# A minibinder against the Paramecium COX assembly mitochondrial protein

This site on the Paramecium COX assembly mitochondrial protein poses a problem of mixed chemistry. Its mostly helical surface scatters hydrophobic side chains among charged ones, many of them acidic, so a binder must cover greasy patches without stranding charges away from water.

Target sequence: MQRKQQYENDFKNFKEDSSISIDQMLKQQELAEKQKEICLRNSKTFELFATCMERHEGKIDNFAKYLSIKMLFIEKQALECYKGNTNDREYERCHQRIESQLHDVYNEYYQGLLNL

Starting binder, two helices joined by a loop: MSKKIKKMLREFIKLVEEWSDLIEGKSPVWPDSPGKDRGIKILIYFAEREKQLLILAIKKEAFS

Predicted complex (target, then binder):
């Protein structure tokens, strides 16, 4: 019972700690603004502008869906990993593995956004 | 507020001003052309995403 509450708090904290850094958020804002400016410059009509922007927004949405699917998988693995441990050492090893997975998934997501 | 958050806020304010000018027909690129409503809708969607990114950055700094 206490381990379940510890797991839930730890996983919540890991998601928050593994989320995008402020540096990456700033970079994401800069890239998104650059794409908007490209669409503004290259479009002679609102219709062409909307098409240009929708193409870019569609790519971002696909990355967000991909991240969501991976997060569900990691959450299932975390639940199974934490349920199986019986001591603090096993809990810590599970903790480190899940933390690494979260870090990798968020980094993959934001590196993917940088390359759109 | 940190320097990075202030920069993000300034860029968001610029976006909102540009968006306002476009809606009011003050944009010199496309004053009244086919697809204006669709173009405005995509700008609103873009601005909403930028707003959510800024909110996340503020929350992350406040709880760090």
């Amino acid at each position: 019972m206490q381990r379940k509450q510890q797991y839930e708090n730890d996983f919540k904290n890991f998601k928050e700690d593994s989320s995008i850094s402020i540096d990456q958020m700033l970079k994401q804002q800069e890239l998104a603004e650059k794409q908007k400016e490209i669409c503004l410059r290259n479009s002679k009509t609102f219709e062409l502008f909307a098409t240009c922007m929708e193409r870019h927004e569609g790519k971002i949405d696909n990355f967000a869906k991909y991240l969501s699917i991976k997060m569900l998988f990691i959450e299932k693995q975390a639940l199974e990993c934490y349920k199986g441990n019986t001591n603090d050492r096993e809990y810590e090893r599970c903790h480190q593995r899940i933390e690494s997975q979260l870090h990798d998934v968020y980094n993959e997501y934001y590196q993917g956004l940088l390359n759109l | 507020m940190s320097k990075k958050i202030k920069k993000m806020l300034r860029e968001f304010i610029k976006l909102v001003e540009e968006w306002s000018d476009l809606i009011e027909g003050k944009s010199p690129v496309w004053p009244d052309s086919p697809g204006k409503d669709r173009g405005i809708k995509i700008l609103i969607y873009f601005a909403e995403r930028e707003k959510q990114l800024l909110i996340l950055a503020i929350k992350k700094e406040a709880f760090s």

Every structure and outcome here is computed, with nothing measured in the lab. Each round is compared with the current lead, initially the starting binder.

## Helix 2 and the target's helical face

Round 1. Following E11Q/L22F/R38Y, predicted binding is greatly reduced. In the lead, binder Arg38 forms a salt bridge with target Glu54 and a hydrogen bond with target Thr51, while binder Glu11 meets target Gln29 and binder Leu22 grazes target Phe46. The variant cannot be placed reliably. Losing arginine's charge is a plausible cause, though the changes are not separated.

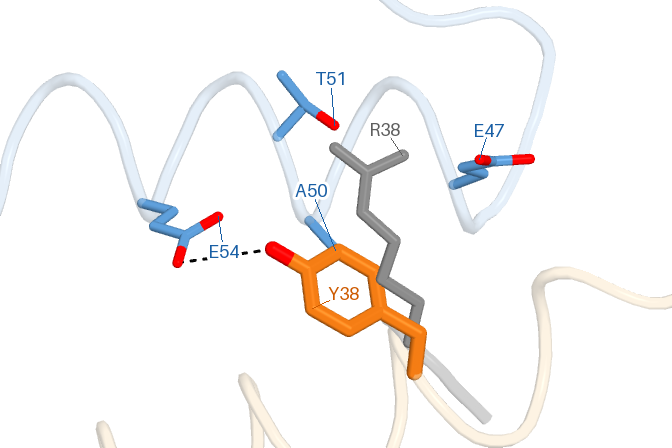
R38Y laid onto the earlier pose, with the old side chain gray, the new one orange and target Glu47, Ala50, Thr51 and Glu54 blue. The close-ups each come from a single predicted structure, whose polar contacts are dashed; the text counts only contacts that most of the models share.

Round 2. E50Q makes predicted binding stronger, and the variant becomes the current lead. Glutamate and glutamine alike only brush target Gln29 and Ala32, but elsewhere binder Arg38 gains a salt bridge to target Glu47. Removing a negative charge may suit this acidic surface, although the local contacts show no cause.

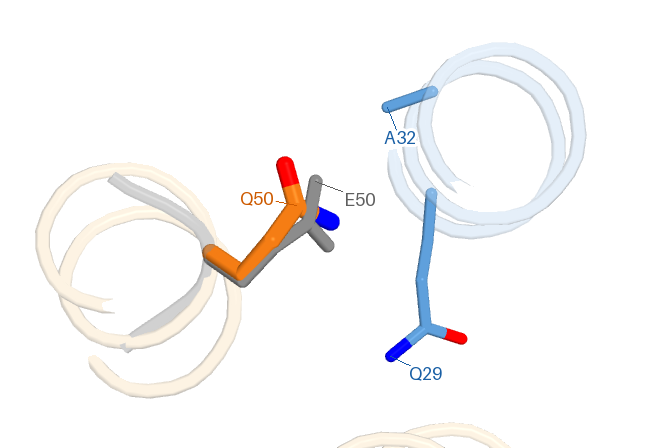
E50Q beside target Gln29 and Ala32.

Round 3. If R49V is made, binding is expected to be far poorer. Binder Arg49 pairs with target Glu57 and lies against target Ile60, whereas valine holds no lasting contact. The short, neutral side chain probably lacks both the reach and the charge needed here.

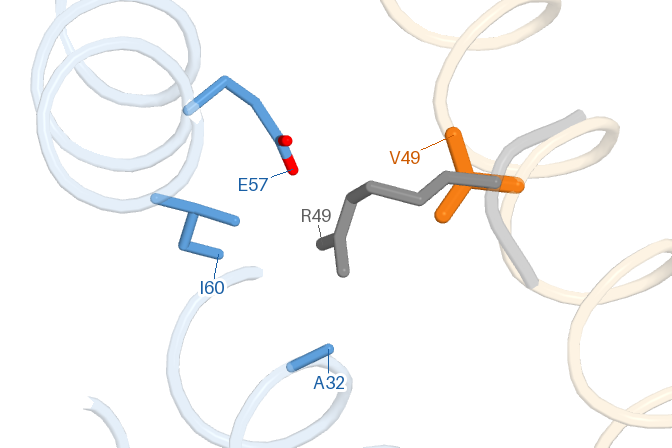
R49V with target Ala32, Glu57 and Ile60.

Round 4. Swap in L22V/L53F/A57T and the modelled binding ends up much weaker. Binder Leu53 nestles against target Met25, Gln28 and Gln29, but phenylalanine only skims Gln28. Binder Val22 keeps the contact with target Phe46, and binder Thr57 remains peripheral. A poorly fitting ring at position 53 is the likeliest explanation, though it is not isolated.

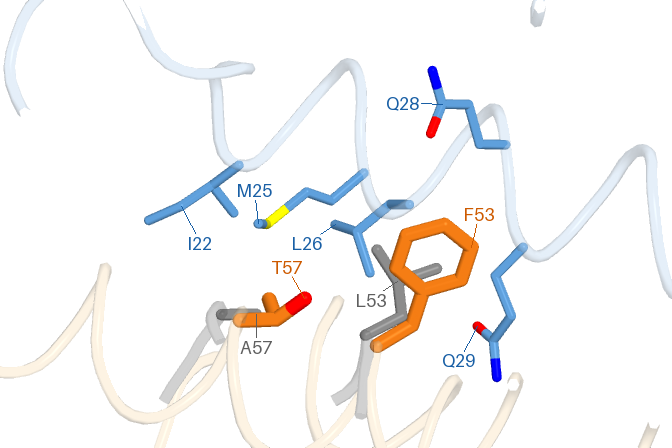
L53F/A57T with target Ile22, Met25, Leu26, Gln28 and Gln29.

## The loop and its flanking helices

Round 5. The predicted effect of G35I/A57K on affinity is strongly detrimental. Binder Gly35 lies at the edge of target Phe46 and Glu47, and binder Ala57 just reaches target Ile22 and Met25. No dependable complex emerges for the variant. Branched isoleucine may strain the loop, or lysine may crowd a hydrophobic patch with its charge.

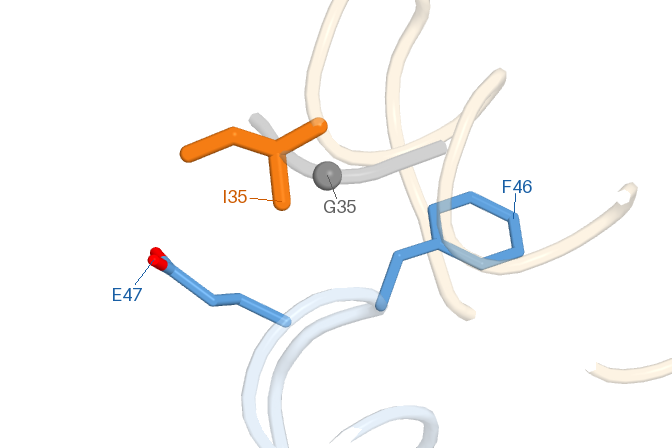
G35I laid onto the earlier pose, near target Phe46 and Glu47.

Round 6. Following M8S, predicted binding is essentially unaltered, and the lead stands. Binder Met8 rests on target Met25, Leu26 and Gln29, while serine offers only a hydrogen bond to Gln29. Methionine's packing therefore seems dispensable, perhaps offset by small adjustments such as binder Lys4 settling against target Leu26.

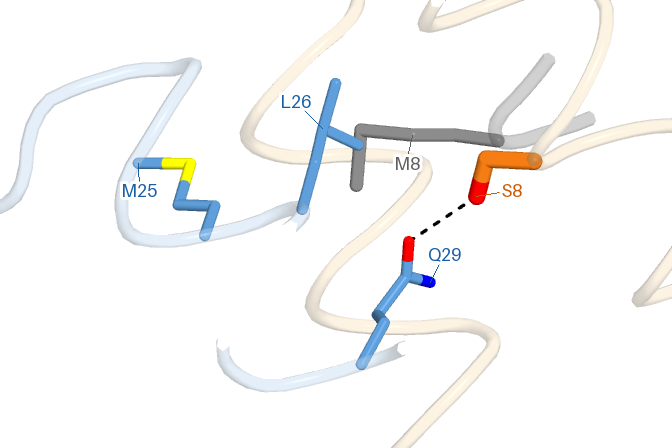
M8S with target Met25, Leu26 and Gln29.

Round 7. If F12R/D32T/L43K is made, computed binding is much poorer. In the lead, binder Phe12 and Asp32 only graze target Gln29 and Phe46 respectively, and binder Leu43 has no persistent partner. These contacts do not explain why the variant has no convincing placement. Replacing hydrophobic residues with charged ones might disturb the packing between the binder's own helices.

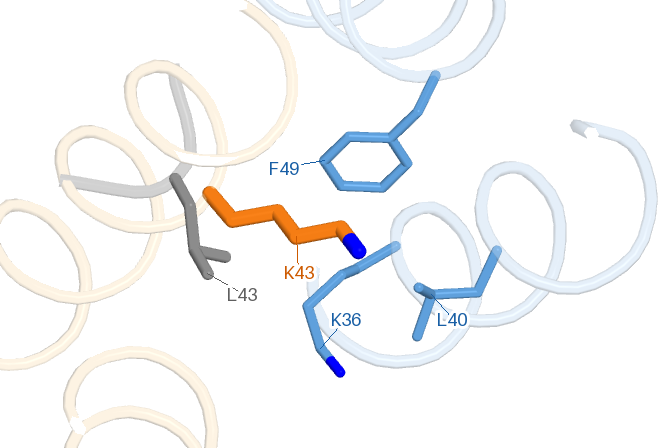
L43K laid onto the earlier pose, with target Lys36, Leu40 and Phe49.

Round 8. Swap in R38E and the design ends up a far weaker binder in the prediction. Binder Arg38 bridges target Glu47 and Glu54, touches Ala50 and donates a hydrogen bond to Thr51. With glutamate, the binding mode becomes uncertain. This single change shows that the position matters, presumably because a carboxylate is repelled where arginine is attracted.

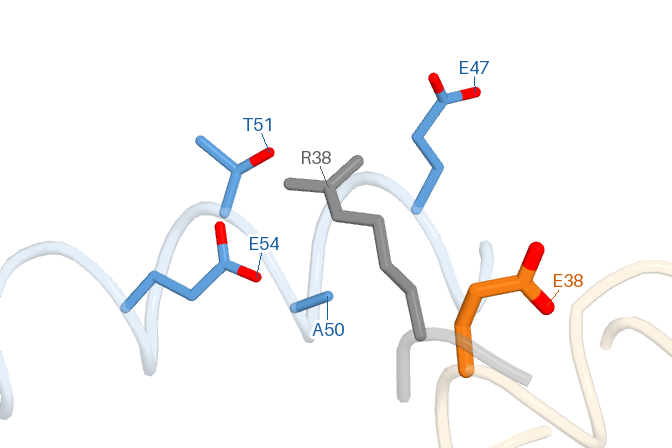
R38E laid onto the earlier pose, among target Glu47, Ala50, Thr51 and Glu54.

Round 9. M8Q/W30Y/L53A has a severely detrimental effect on predicted affinity. In the lead, binder Trp30 covers target Leu40, Phe46 and Phe49, while binder Met8 and Leu53 share target Met25 and Gln29. The variant yields no trustworthy arrangement. Since position 8 tolerates serine, suspicion falls more on the smaller side chains at 30 and 53.

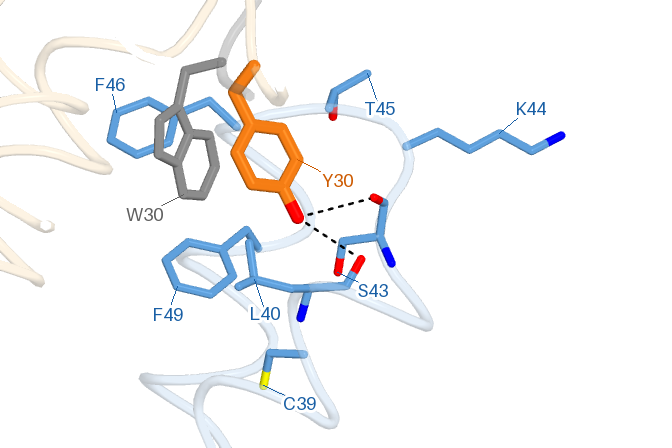
W30Y with target Leu40, Ser43, Phe46 and Phe49.

Round 10. Following G35V/L53H, modelled binding is sharply reduced. Valine adds bulk to the loop near target Phe46, and histidine replaces the leucine lying on target Met25 with a polar ring. The new contacts cannot be read with confidence. Either change could be responsible, as both positions also figure in earlier losses.

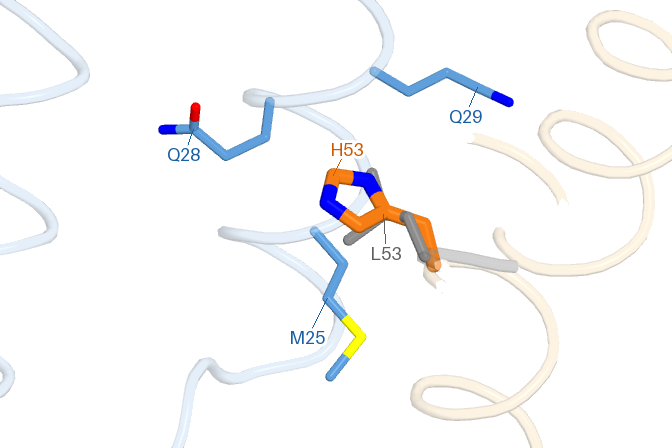
L53H laid onto the earlier pose, facing target Met25, Gln28 and Gln29.

## The helix ends and the aromatic middle

Round 11. I5M makes predicted binding no different to speak of, and it is not kept. Binder Ile5 touches target Ile22, whereas methionine finds no stable partner. This contact near the start of helix 1 appears to contribute little.

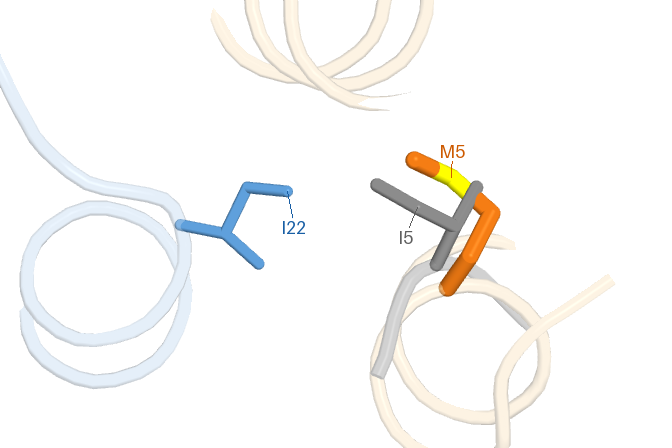
I5M beside target Ile22.

Round 12. If F46L/K60H is made, binding is expected to be far poorer. Binder Phe46 sits against target Ala32, Lys36 and Met53. Binder Lys60 runs along target Ile20, Ser21, Ile22 and Met25 and hydrogen bonds to the backbone of target Glu16. The variant has no reliable docking geometry, and lost contact at either site could explain it.

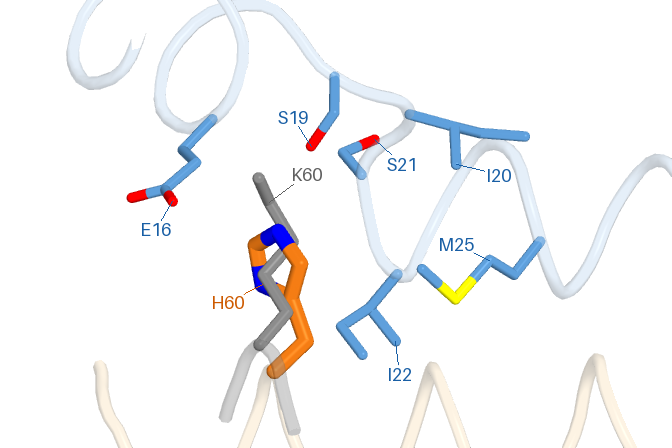
K60H with target Glu16, Ile20, Ser21, Ile22 and Met25.

Round 13. Swap in Y45H/K60D and the variant is predicted to bind much like the current lead, which stays. Binder His45 preserves tyrosine's contact with target Glu57 and its hydrogen bond to target Asp61. Binder Asp60 retains only target Met25. Lysine thus seems inessential here, which points toward F46L in round 12 without clearing histidine at 60.

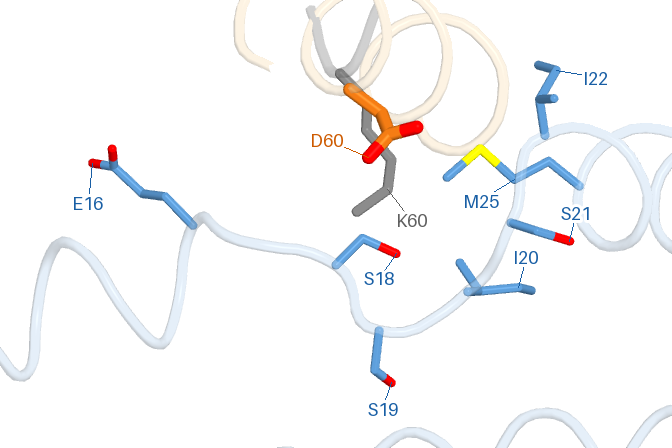
K60D with target Glu16, Ser19, Ile20, Ile22 and Met25.

## The loop and the opposite end of the interface

Round 14. The computed effect of K36I/L56N on affinity is beneficial, and both changes enter the current lead. Binder Ile36 meets target Phe46 as lysine does, and binder Asn56 keeps leucine's contact with target Met25. Elsewhere, binder Lys60 gains a hydrogen bond to the backbone of target Ser19, and binder Phe63 reaches target Glu16 and Asp17. The end of helix 2 may seat better, but neither change can be credited alone.

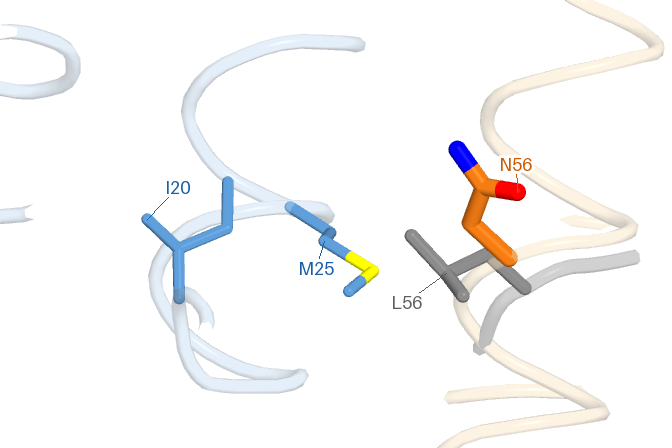
L56N beside target Ile20 and Met25.

Round 15. Following G35P, predicted binding is about the same, so the lead keeps glycine. Proline makes fuller contact with target Phe46, while target Lys36 exchanges binder Leu15 and Phe46 for binder Trp19. The gains and losses may cancel. Evidently the loop can accept a residue other than glycine here.

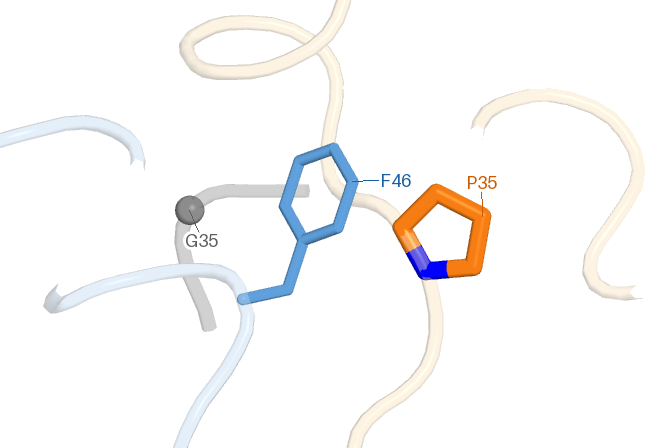
G35P by target Phe46, with the old binder laid onto the new pose.

Round 16. K4R/G39R makes predicted binding much weaker. Binder Lys4 forms a salt bridge with target Asp23, which arginine could in principle retain. Binder Gly39 lies close to target Phe46, Phe49 and Ala50, where a long charged side chain may not fit. Crowding is only an inference, because the changes come together and the variant's placement is uncertain.

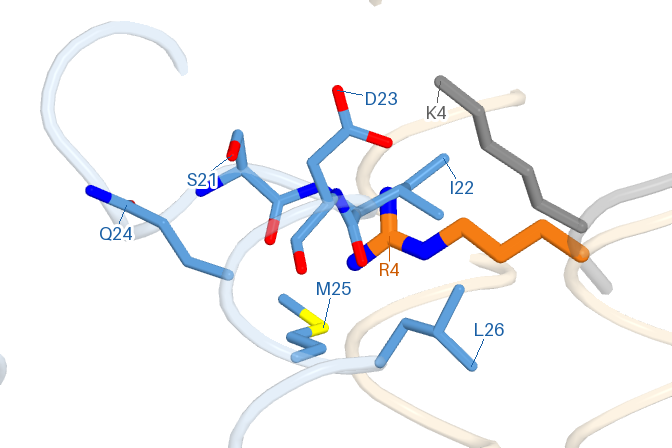
K4R laid onto the earlier pose, near target Ile22, Asp23 and Leu26.

Round 17. If G35P/I36K/F63K is made, binding is expected to be better, and this becomes the current lead. Binder Lys63 trades phenylalanine's broader packing for a contact and salt bridge with target Glu16. The restored binder Lys36 lies against target Glu47, binder Pro35 rests on target Phe46, and binder Trp19 engages target Lys36, Phe49 and Met53. As G35P alone is neutral, the added positive charges plausibly help, perhaps in concert with proline.

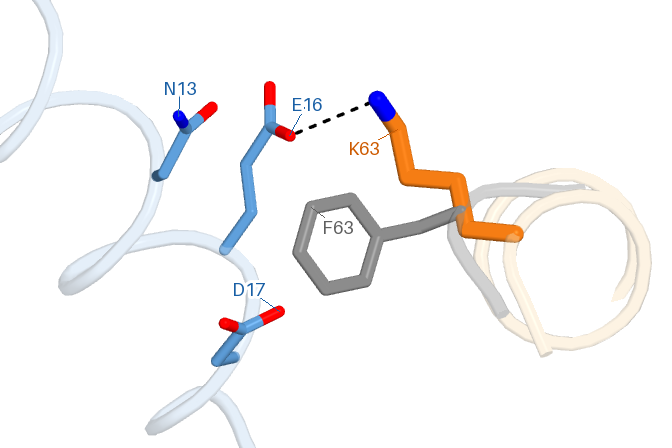
F63K with target Asn13, Glu16 and Asp17.

Round 18. Swap in K36T and modelled binding ends up roughly level with the current lead, which is retained. Threonine replaces lysine's packing against target Glu47 with a hydrogen bond, while binder Ile40 loses touch with target Phe46. A positive charge at binder position 36 appears optional.

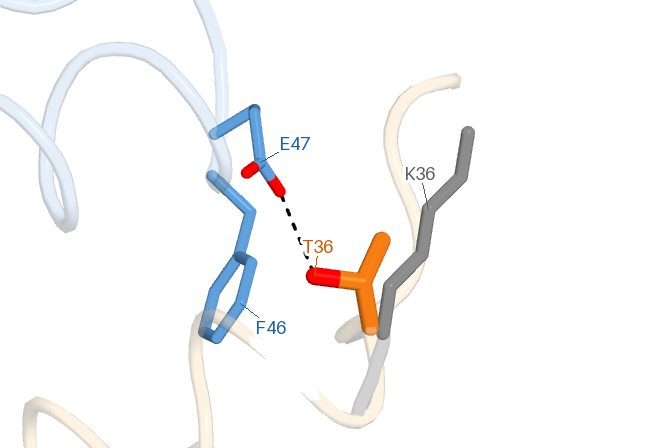
K36T beside target Phe46 and Glu47.

## The whole interface

The best design comes from round 17. It carries G35P/E50Q/L56N/F63K relative to the starting binder and is predicted to bind far better, with a confidently modelled interface.

Its sequence: MSKKIKKMLREFIKLVEEWSDLIEGKSPVWPDSPPKDRGIKILIYFAERQKQLLINAIKKEAKS

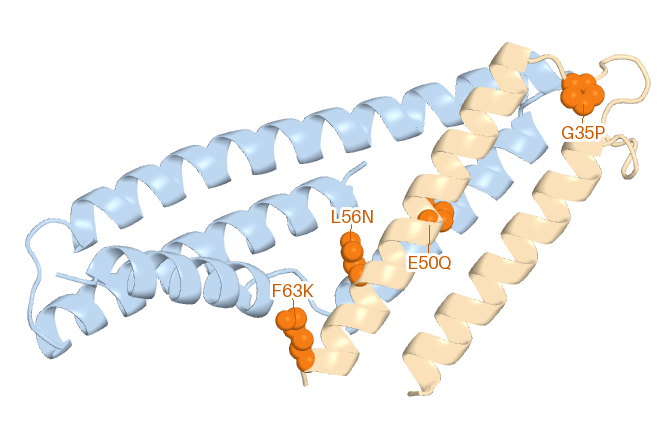
The whole final complex, with the target pale blue, the binder pale orange and the side chains that differ from the start as orange spheres.

The predictions favor long, positive side chains facing the target's acidic helix. The clearest cases are binder Arg38, between target Glu47 and Glu54, and binder Arg49, against target Glu57. They also prefer neutral glutamine to glutamate at binder position 50. Binder Lys63, opposite target Glu16, fits the same pattern, though it and binder Asn56 are tested only alongside other changes.

For the hydrophobic patches, combined changes suggest keeping a large aromatic at binder position 30 over target Leu40, Phe46 and Phe49, phenylalanine at binder position 46 against target Met53, and leucine at binder position 53 on target Met25. Binder positions 5, 8, 36, 45 and 60 each tolerate at least one alternative.

The predictions disfavor an acid at binder position 38 and a short hydrophobic residue at 49. More tentatively, they argue against beta-branched residues at 35, bulky charged residues at 39 or 57, and charges in place of binder Phe12 or Leu43.